The target is a type II toxin-antitoxin system VapC family toxin from Deinococcus.

Target sequence: MTTLAYLDTNALVKLYLPEAGGEEVVKLLDVVDGVVTSTLSYPESRSVFARALDRGLLGEEKYTEVLLAFEQDWPLAVRIEMTETIYRRAGDLMKPHPRLRTMDAVHLASALEAHRKYKLRFLTFDKVLREAAVALLGKKTVE

Starting minibinder sequence: SRSKRLIEILEYLLENHAESEFAKSVIRKAIRRLKEDDDDSSEEAIEFAERIIRIIERAYRRR

Computed backbone of the complex, before any changes:
Amino acid sequence: MTTLAYLDTNALVKLYLPEAGGEEVVKLLDVVDGVVTSTLSYPESRSVFARALDRGLLGEEKYTEVLLAFEQDWPLAVRIEMTETIYRRAGDLMKPHPRLRTMDAVHLASALEAHRKYKLRFLTFDKVLREAAVALLGKKTVE
Amino acid sequence: SRSKRLIEILEYLLENHAESEFAKSVIRKAIRRLKEDDDDSSEEAIEFAERIIRIIERAYRRR
Repeated sequence: MTTLAYLDTNALVKLYLPEAGGEEVVKLLDVVDGVVTSTLSYPESRSVFARALDRGLLGEEKYTEVLLAFEQDWPLAVRIEMTETIYRRAGDLMKPHPRLRTMDAVHLASALEAHRKYKLRFLTFDKVLREAAVALLGKKTVE
Repeated sequence: SRSKRLIEILEYLLENHAESEFAKSVIRKAIRRLKEDDDDSSEEAIEFAERIIRIIERAYRRR
């Protein structure tokens, strides 16, 4: 049975940046069959990399290396599109989970859709998103 | 065999073209699936390996 790691943007970018928590992401990748994320993780990740450059956390050379690696890797992920089903589901999550940010709700809606087809292991470093994920996906599905 | 040849290609890509932990993880998974002795996995494992190779080689050539 195919088991995928759902990574939100913060978890995904730890594979490219020298941030705490990257080892946890790598360990998860070693025990799953692949990665699934939202197509919106692409612009979110690009924003993270651009801000890292702007704030001096990356030099120009390292920024270019990160972008090249990210672009090469992106087709390797299973990508959940922002369809009408996804954005309506994300909207439906807002009342019961009013502290979710818009993109967190999109990630959770996307994970719910992926979970219809795959066994999931959901990984986020955001406490609000993690709590909502436990409530909707179950504690055993959430890292 | 076809699986052995694909493993050799994947090992080359792992050593020479995998620049992120994500790419490395995917390549290692493809190798592992090819080495598993399972009727269903041989066809699915070959298709997966071929797809991964194609994606990585295309991305590398565009750099």

Every structure here, and every gain, loss or tie in binding, is computed rather than measured.

## Ser20Ala

Problem: Consider Ser20Ala, in the binder's loop before helix 2. Does it raise, lower or preserve predicted binding?

Solution: It lowers it, so the starting design remains our template for further replacements. Ser20 rests against target Tyr16 and hydrogen-bonds to target Asp73, whereas the mutant cannot be placed reliably. The hydroxyl probably helps anchor the loop.

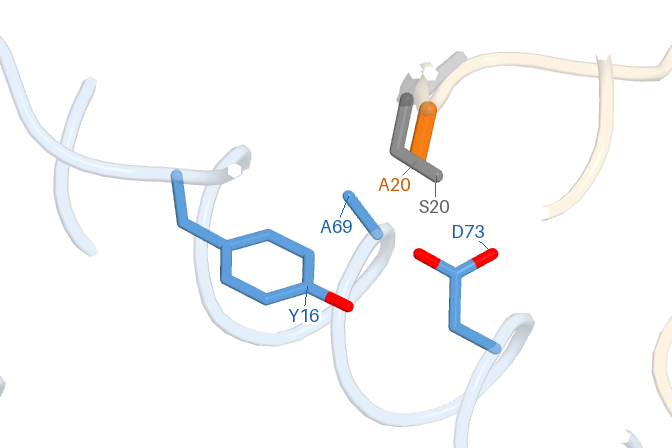
Ser20Ala, with the old side chain gray, the new one orange, and target Tyr16, Ala69 and Asp73 blue. Each close-up shows one of several predicted models, with close polar atoms joined by dashes; the discussion ignores those that don't recur across predictions.

## Glu19Leu/Ala59Pro

Problem: For Glu19Leu/Ala59Pro, in the loop and helix 3, which way does predicted binding move?

Solution: Neither way appreciably, and the template stands. Glu19 grazes target Ala69 and Gln72, and Ala59 leans on that glutamine. Neither new residue holds a contact, and binder Ser25 loses its hydrogen bond to the target's Leu29 backbone. These losses leave the tie unexplained.

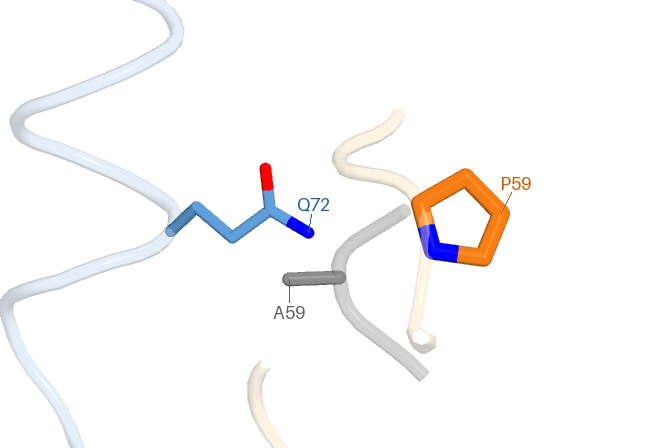
Ala59Pro beside target Gln72.

## Glu21Pro

Problem: Would you expect Glu21Pro, at the start of helix 2, to make the binder stick better?

Solution: Yes, predicted binding improves, and this mutant becomes the template. Both residues touch target Val26, so the benefit may lie within the binder: proline suits a helix's first turn and could steady it.

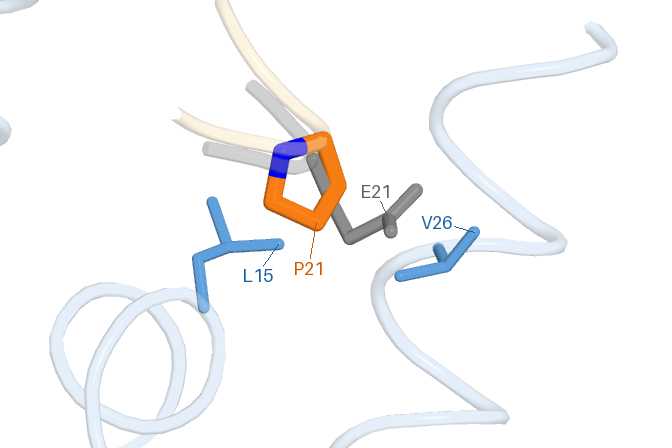
Glu21Pro near target Leu15 and Val26.

## Phe22Ile/Ala59Ser

Problem: Would Phe22Ile/Ala59Ser, in helices 2 and 3, make modelled binding worse or better?

Solution: Better, and both replacements join the template. Phe22 contacts target Leu29, Val35, Asp73, Leu76 and Ala77. The smaller Ile22 sits against target Leu15, Val35 and Asp73, and its backbone hydrogen-bonds to that aspartate. Ser59 only brushes target Gln72, where alanine packs.

Binder Pro21 leaves target Val26, while binder Ser20 gains contact with target Ala69 and hydrogen bonds to Gln72. Isoleucine may let the loop settle differently, but this pair cannot tell us which replacement deserves credit.

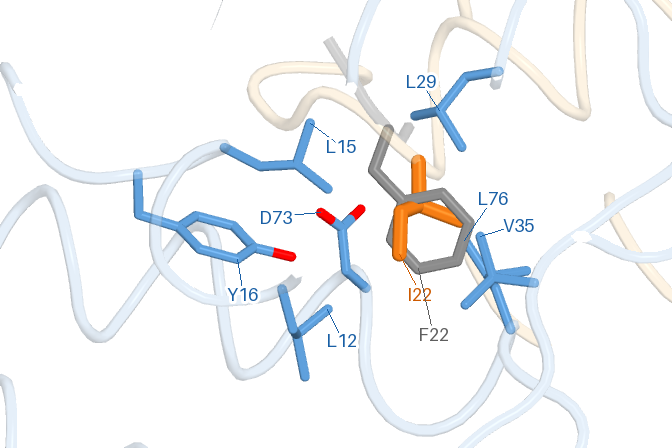
Phe22Ile among target Leu15, Leu29, Val35, Asp73 and Leu76.

## Ile22Leu/Ser59Ala

Problem: Take Ile22Leu/Ser59Ala. Is predicted binding raised, lowered or preserved?

Solution: Lowered sharply, so we keep the template. Leu22 trades target Leu15 for Leu76, and Ala59 packs against target Gln72 again. Binder Pro21 returns to target Val26, and binder Ser20 loses its hold on target Ala69 and Gln72. Undoing that loop arrangement plausibly contributes.

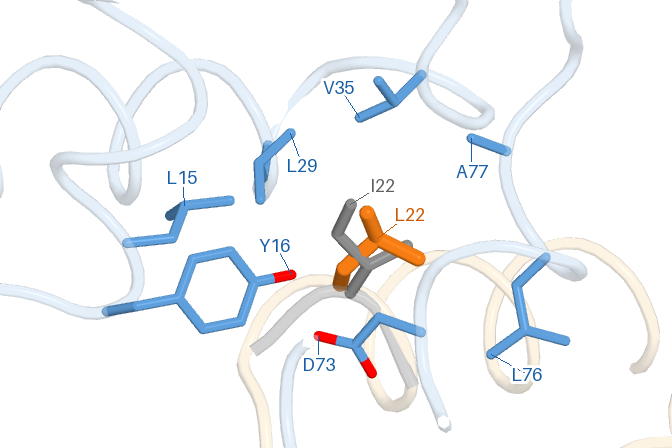
Ile22Leu among target Leu15, Val35, Asp73 and Leu76.

## Arg63Lys

Problem: In which direction does Arg63Lys, at the binder's C-terminus, shift computed binding?

Solution: It hardly shifts, and the template is unchanged. Arginine lies against target Leu68, while lysine finds no lasting partner. That terminal contact seems dispensable.

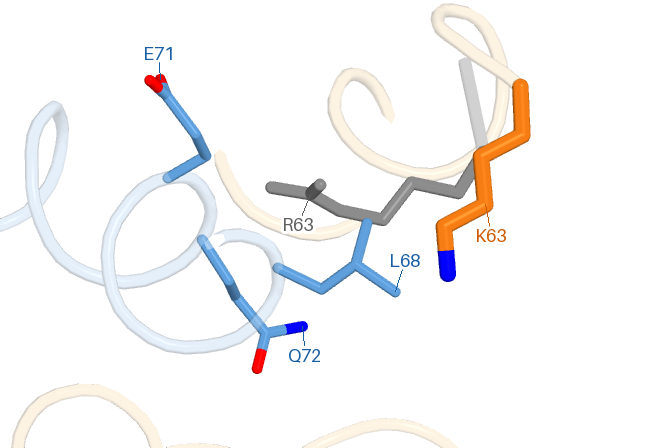
Arg63Lys near target Leu68, Glu71 and Gln72.

## Ile22Ser

Problem: Does Ile22Ser give the binder a better predicted grip?

Solution: No, a far worse one, and isoleucine stays. With serine, the binder has no dependable position on the target. A small polar side chain presumably cannot replace isoleucine's hydrophobic packing against target Leu15 and Val35.

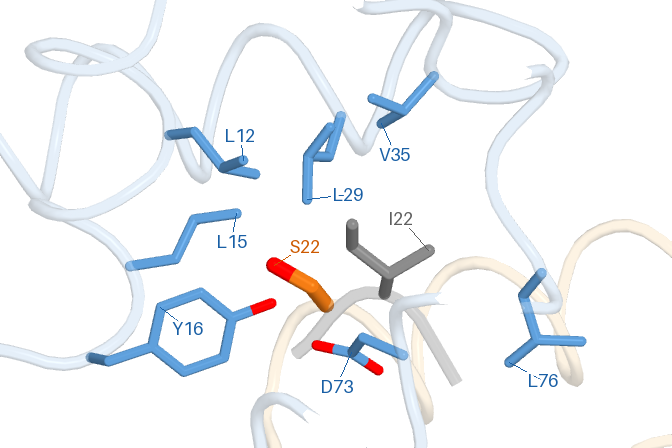
Ile22Ser laid onto the template's pose, with target Leu15, Val35 and Asp73.

## Ala23Glu/Arg63Lys

Problem: Suppose we make Ala23Glu/Arg63Lys, in helix 2 and the tail. Is predicted binding worse or better?

Solution: Neither, and the pair is set aside. Glu23 keeps alanine's contact with target Gln72 and backbone hydrogen bond to Asp73, adding a bond to Gln72 and contact with Leu76. Lys63 gives up target Leu68 and skims Gln72. That glutamine gains a bond from binder Ser59 but loses backbone bonds with binder His17, Glu19 and Ser20, so gains and losses may cancel.

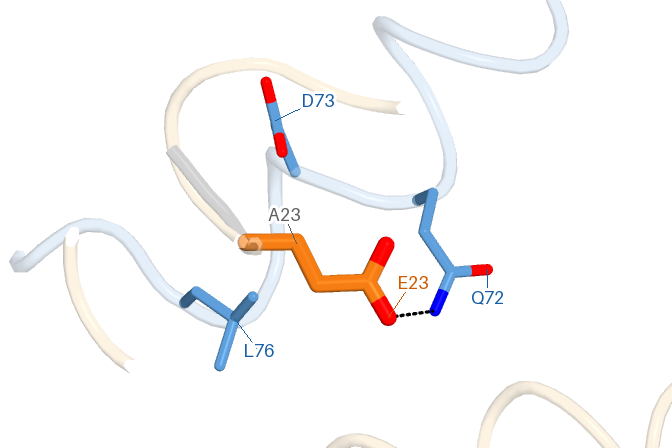
Ala23Glu beside target Gln72, Asp73 and Leu76.

## Pro21Tyr

Problem: Consider Pro21Tyr. Does modelled binding rise, fall or hold?

Solution: It falls, so proline remains. In this template Pro21 nestles against target Leu15 and Tyr16. Tyrosine keeps Leu15 but exchanges Tyr16 for Val26, and binder Ser20 lets go of target Gln72. The added bulk, or the loss of proline's rigidity, may unsettle the loop.

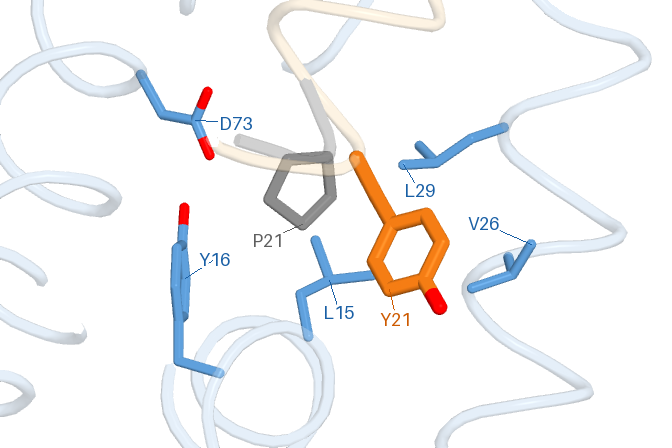
Pro21Tyr near target Leu15, Tyr16 and Val26.

## Ile22Leu

Problem: For Ile22Leu alone, which way does predicted binding go?

Solution: Downward, and the template stays. Leucine retains target Leu15, Val35 and Asp73 and adds Leu76, but its backbone bond to Asp73 is missing, as are binder Ser20's bonds to target Gln72. Since these residues are isomers, shape appears to matter beyond hydrophobicity. The steeper fall with Ile22Leu/Ser59Ala suggests that Ser59 helps, at least alongside leucine.

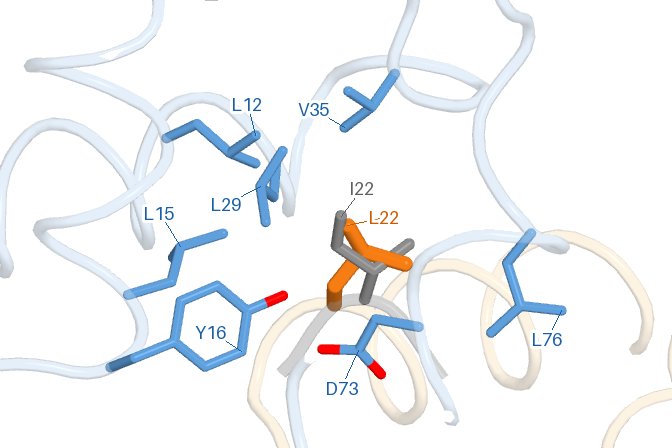
Ile22Leu with target Leu12, Leu15, Val35, Asp73 and Leu76.

## Ser59Arg

Problem: What do you think: does Ser59Arg tighten predicted binding?

Solution: No, it stays roughly level, and we retain serine. Where serine grazes target Gln72, arginine reaches target Glu71, forming a salt bridge and a hydrogen bond to its backbone. Binder Glu19 loses its backbone bond to Gln72. The new salt bridge may barely repay the cost of ordering and desolvating arginine.

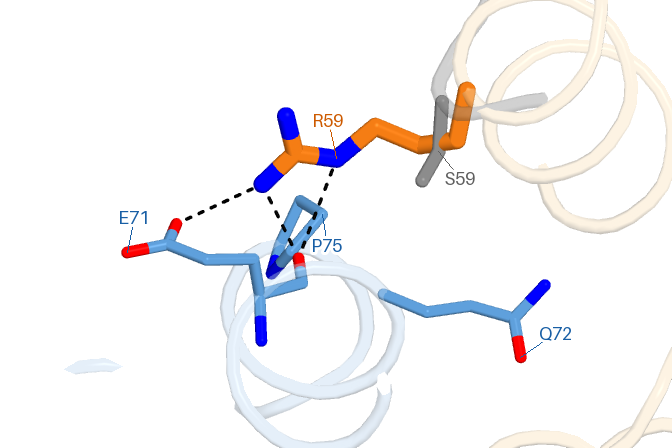
Ser59Arg beside target Glu71, Gln72 and Pro75.

## Ala18Glu

Problem: Would Ala18Glu, in the binder's loop, leave computed binding worse or better?

Solution: Far better, and it enters the template. Alanine just touches target Gln72, and glutamate has no persistent target contact. Elsewhere, binder Arg33 gains a salt bridge with target Asp33, binder Lys29 meets target Val32, and binder His17 packs against Gln72. The backbone bonds from His17 and Glu19 to Gln72 disappear, along with Ser20's contact with target Ala69. The effect looks indirect, perhaps a loop adjustment that seats helix 2 better.

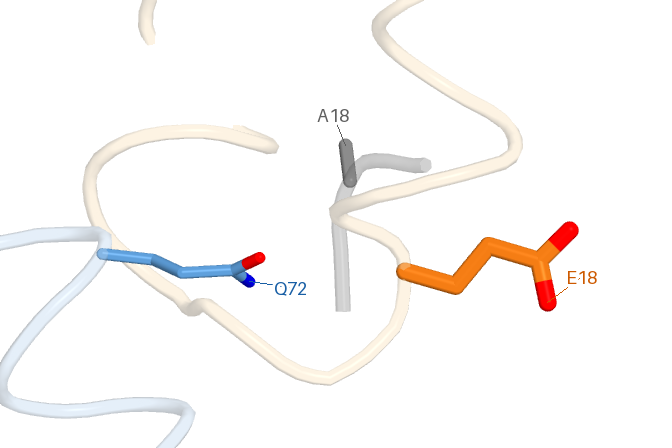
Ala18Glu near target Gln72.

## Ile55Val

Problem: Take Ile55Val, in helix 3. Does it strengthen, weaken or preserve predicted binding?

Solution: It roughly preserves it, and the template keeps isoleucine. Both side chains lie against target Pro75 and Leu76, so valine apparently covers this hydrophobic patch adequately.

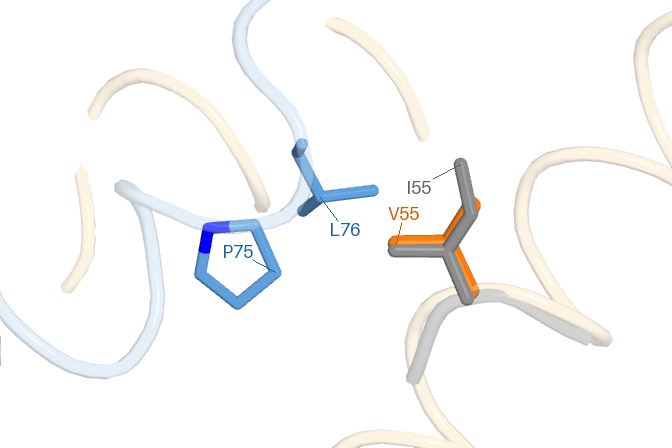
Ile55Val against target Pro75 and Leu76.

## Glu19Leu

Problem: With Glu19Leu alone, where does modelled binding head?

Solution: Downward, so glutamate stays. Glu19 only brushes target Ala69, and leucine has no stable contact, yet the binder shifts. Its His17 and Ser20 release target Gln72, Ser20 bonds to target Asp73, and Pro21 moves from target Tyr16 to Val26 and Leu29. Glutamate may support this loop arrangement. The earlier tie involves another template and a second replacement, so context seems to matter.

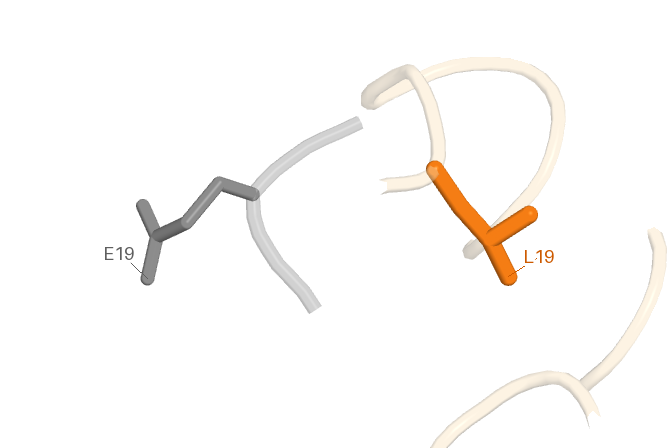
Glu19Leu, with the old binder laid onto the new pose and no target residue close enough to draw.

## Arg32Lys

Problem: Is Arg32Lys, in helix 2, expected to make the binder stick better?

Solution: No, predicted binding is about the same, and the template stands. Neither residue consistently touches the target and both are positive, which probably explains the indifference.

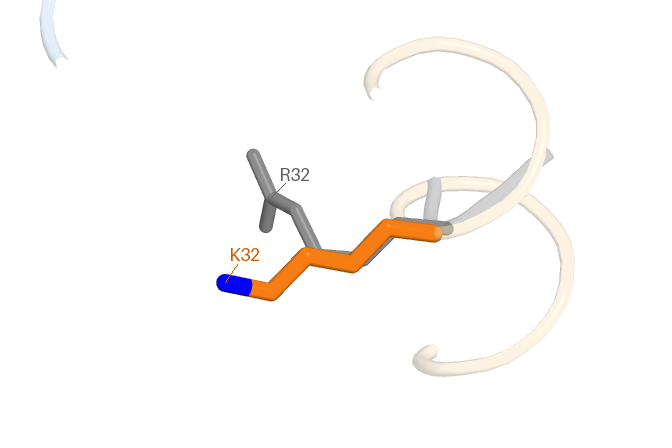
Arg32Lys, with no target residue near enough to show.

## Glu19Leu/Ser20Gly

Problem: Imagine Glu19Leu/Ser20Gly in the loop. Is predicted binding worse or better?

Solution: Worse, and neither is kept. Leu19 now contacts target Gln72, but binder His17 leaves it. Gly20 lacks serine's hydrogen bond to that glutamine and merely skims target Ala69, Gln72 and Asp73. Glycine may loosen the loop, but Glu19Leu is unfavorable alone, so glycine's share is uncertain.

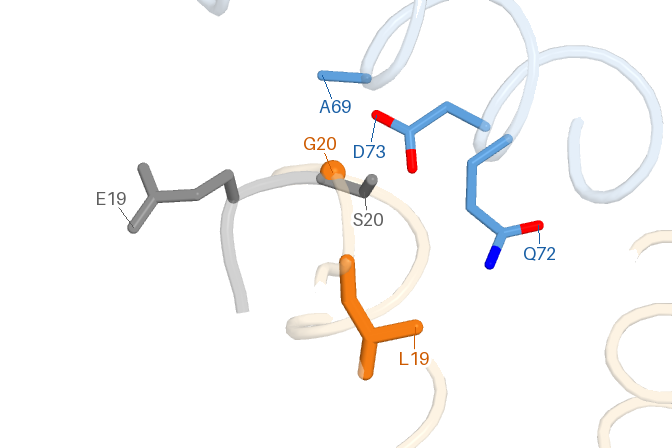
Glu19Leu/Ser20Gly near target Ala69, Gln72 and Asp73.

## Ile22Phe

Problem: Consider Ile22Phe, which restores the starting residue. Does it raise, lower or preserve computed binding?

Solution: It lowers it greatly, and isoleucine remains. Phenylalanine reaches target Leu76 and Ala77 but loses Leu15 and the backbone bond to Asp73. The binder shifts: its His17 and Ser20 leave target Gln72, and its Pro21 swaps target Leu15 for Val26. New links from binder Ser20 to target Asp73 and binder Arg28 to target Asp30 do not compensate. The ring seems too bulky for the template's seating, which supports crediting isoleucine in Phe22Ile/Ala59Ser.

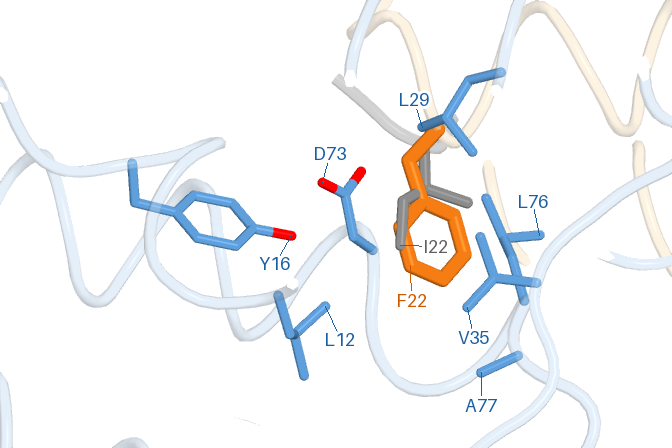
Ile22Phe among target Val35, Asp73, Leu76 and Ala77.

## Arg5Glu

Problem: For Arg5Glu, in helix 1, what is the direction of any predicted change?

Solution: There is essentially none, and the template holds. Neither residue engages the target, although binder Ile52 gains contact with target Leu76. The charge reversal is probably too remote to matter.

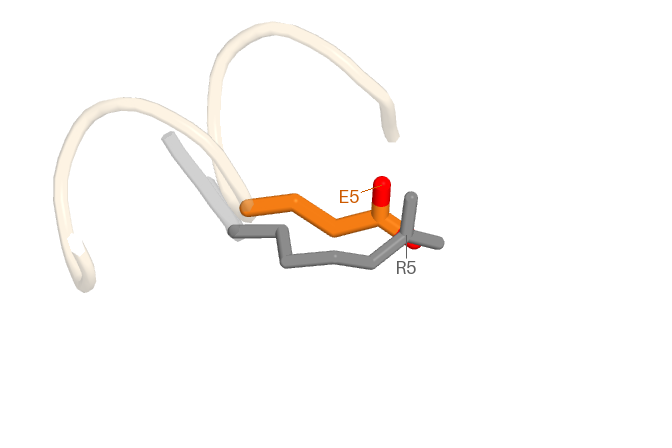
Arg5Glu, with no target residue within drawing range.

## What the target wants

The best design overall carries Ala18Glu/Glu21Pro/Phe22Ile/Ala59Ser. It is predicted to bind far better than the start, with a confidently modelled interface.

Final sequence: SRSKRLIEILEYLLENHEESPIAKSVIRKAIRRLKEDDDDSSEEAIEFAERIIRIIERSYRRR

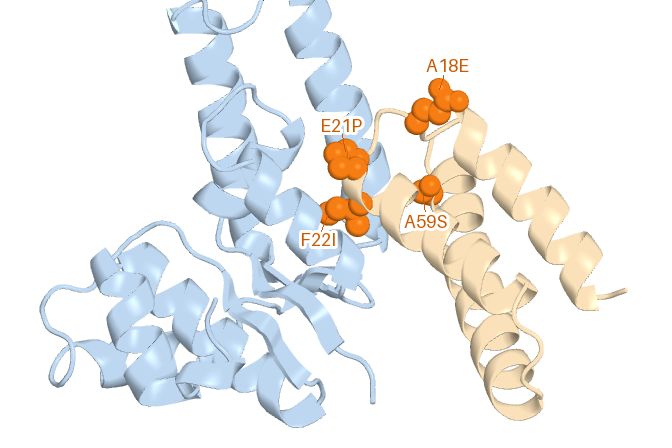
The final complex, with the target pale blue, the binder pale orange and the replaced side chains as orange spheres.

The predictions favor a precise fit where the binder's loop enters helix 2. Position 22 prefers the beta-branched hydrophobe isoleucine against target Leu15 and Val35, with the backbone at 22 and 23 bonded to target Asp73. Position 21 prefers compact, rigid proline against target Leu15 and Tyr16, and position 20 a hydrogen-bonding serine beside target Gln72. Glutamates at 18 and 19 are favored despite little direct contact.

Farther along, binder Ser25 and Lys29 offer hydrogen bonds to the target's backbone, and binder Arg33 pairs with target Asp33. Hydrophobic binder Val26, Ile55 and Ile56 cover target Leu76, with Ile55 and Ser59 against target Pro75. Most of these supporting positions are untested, though 55 accepts valine and 59 arginine.

The predictions argue against serine, leucine or phenylalanine at binder position 22, tyrosine at 21, removing the hydroxyl at 20, and leucine at 19 in the final loop. They reward preserving that region's seating more than adding contacts at the edge of the interface.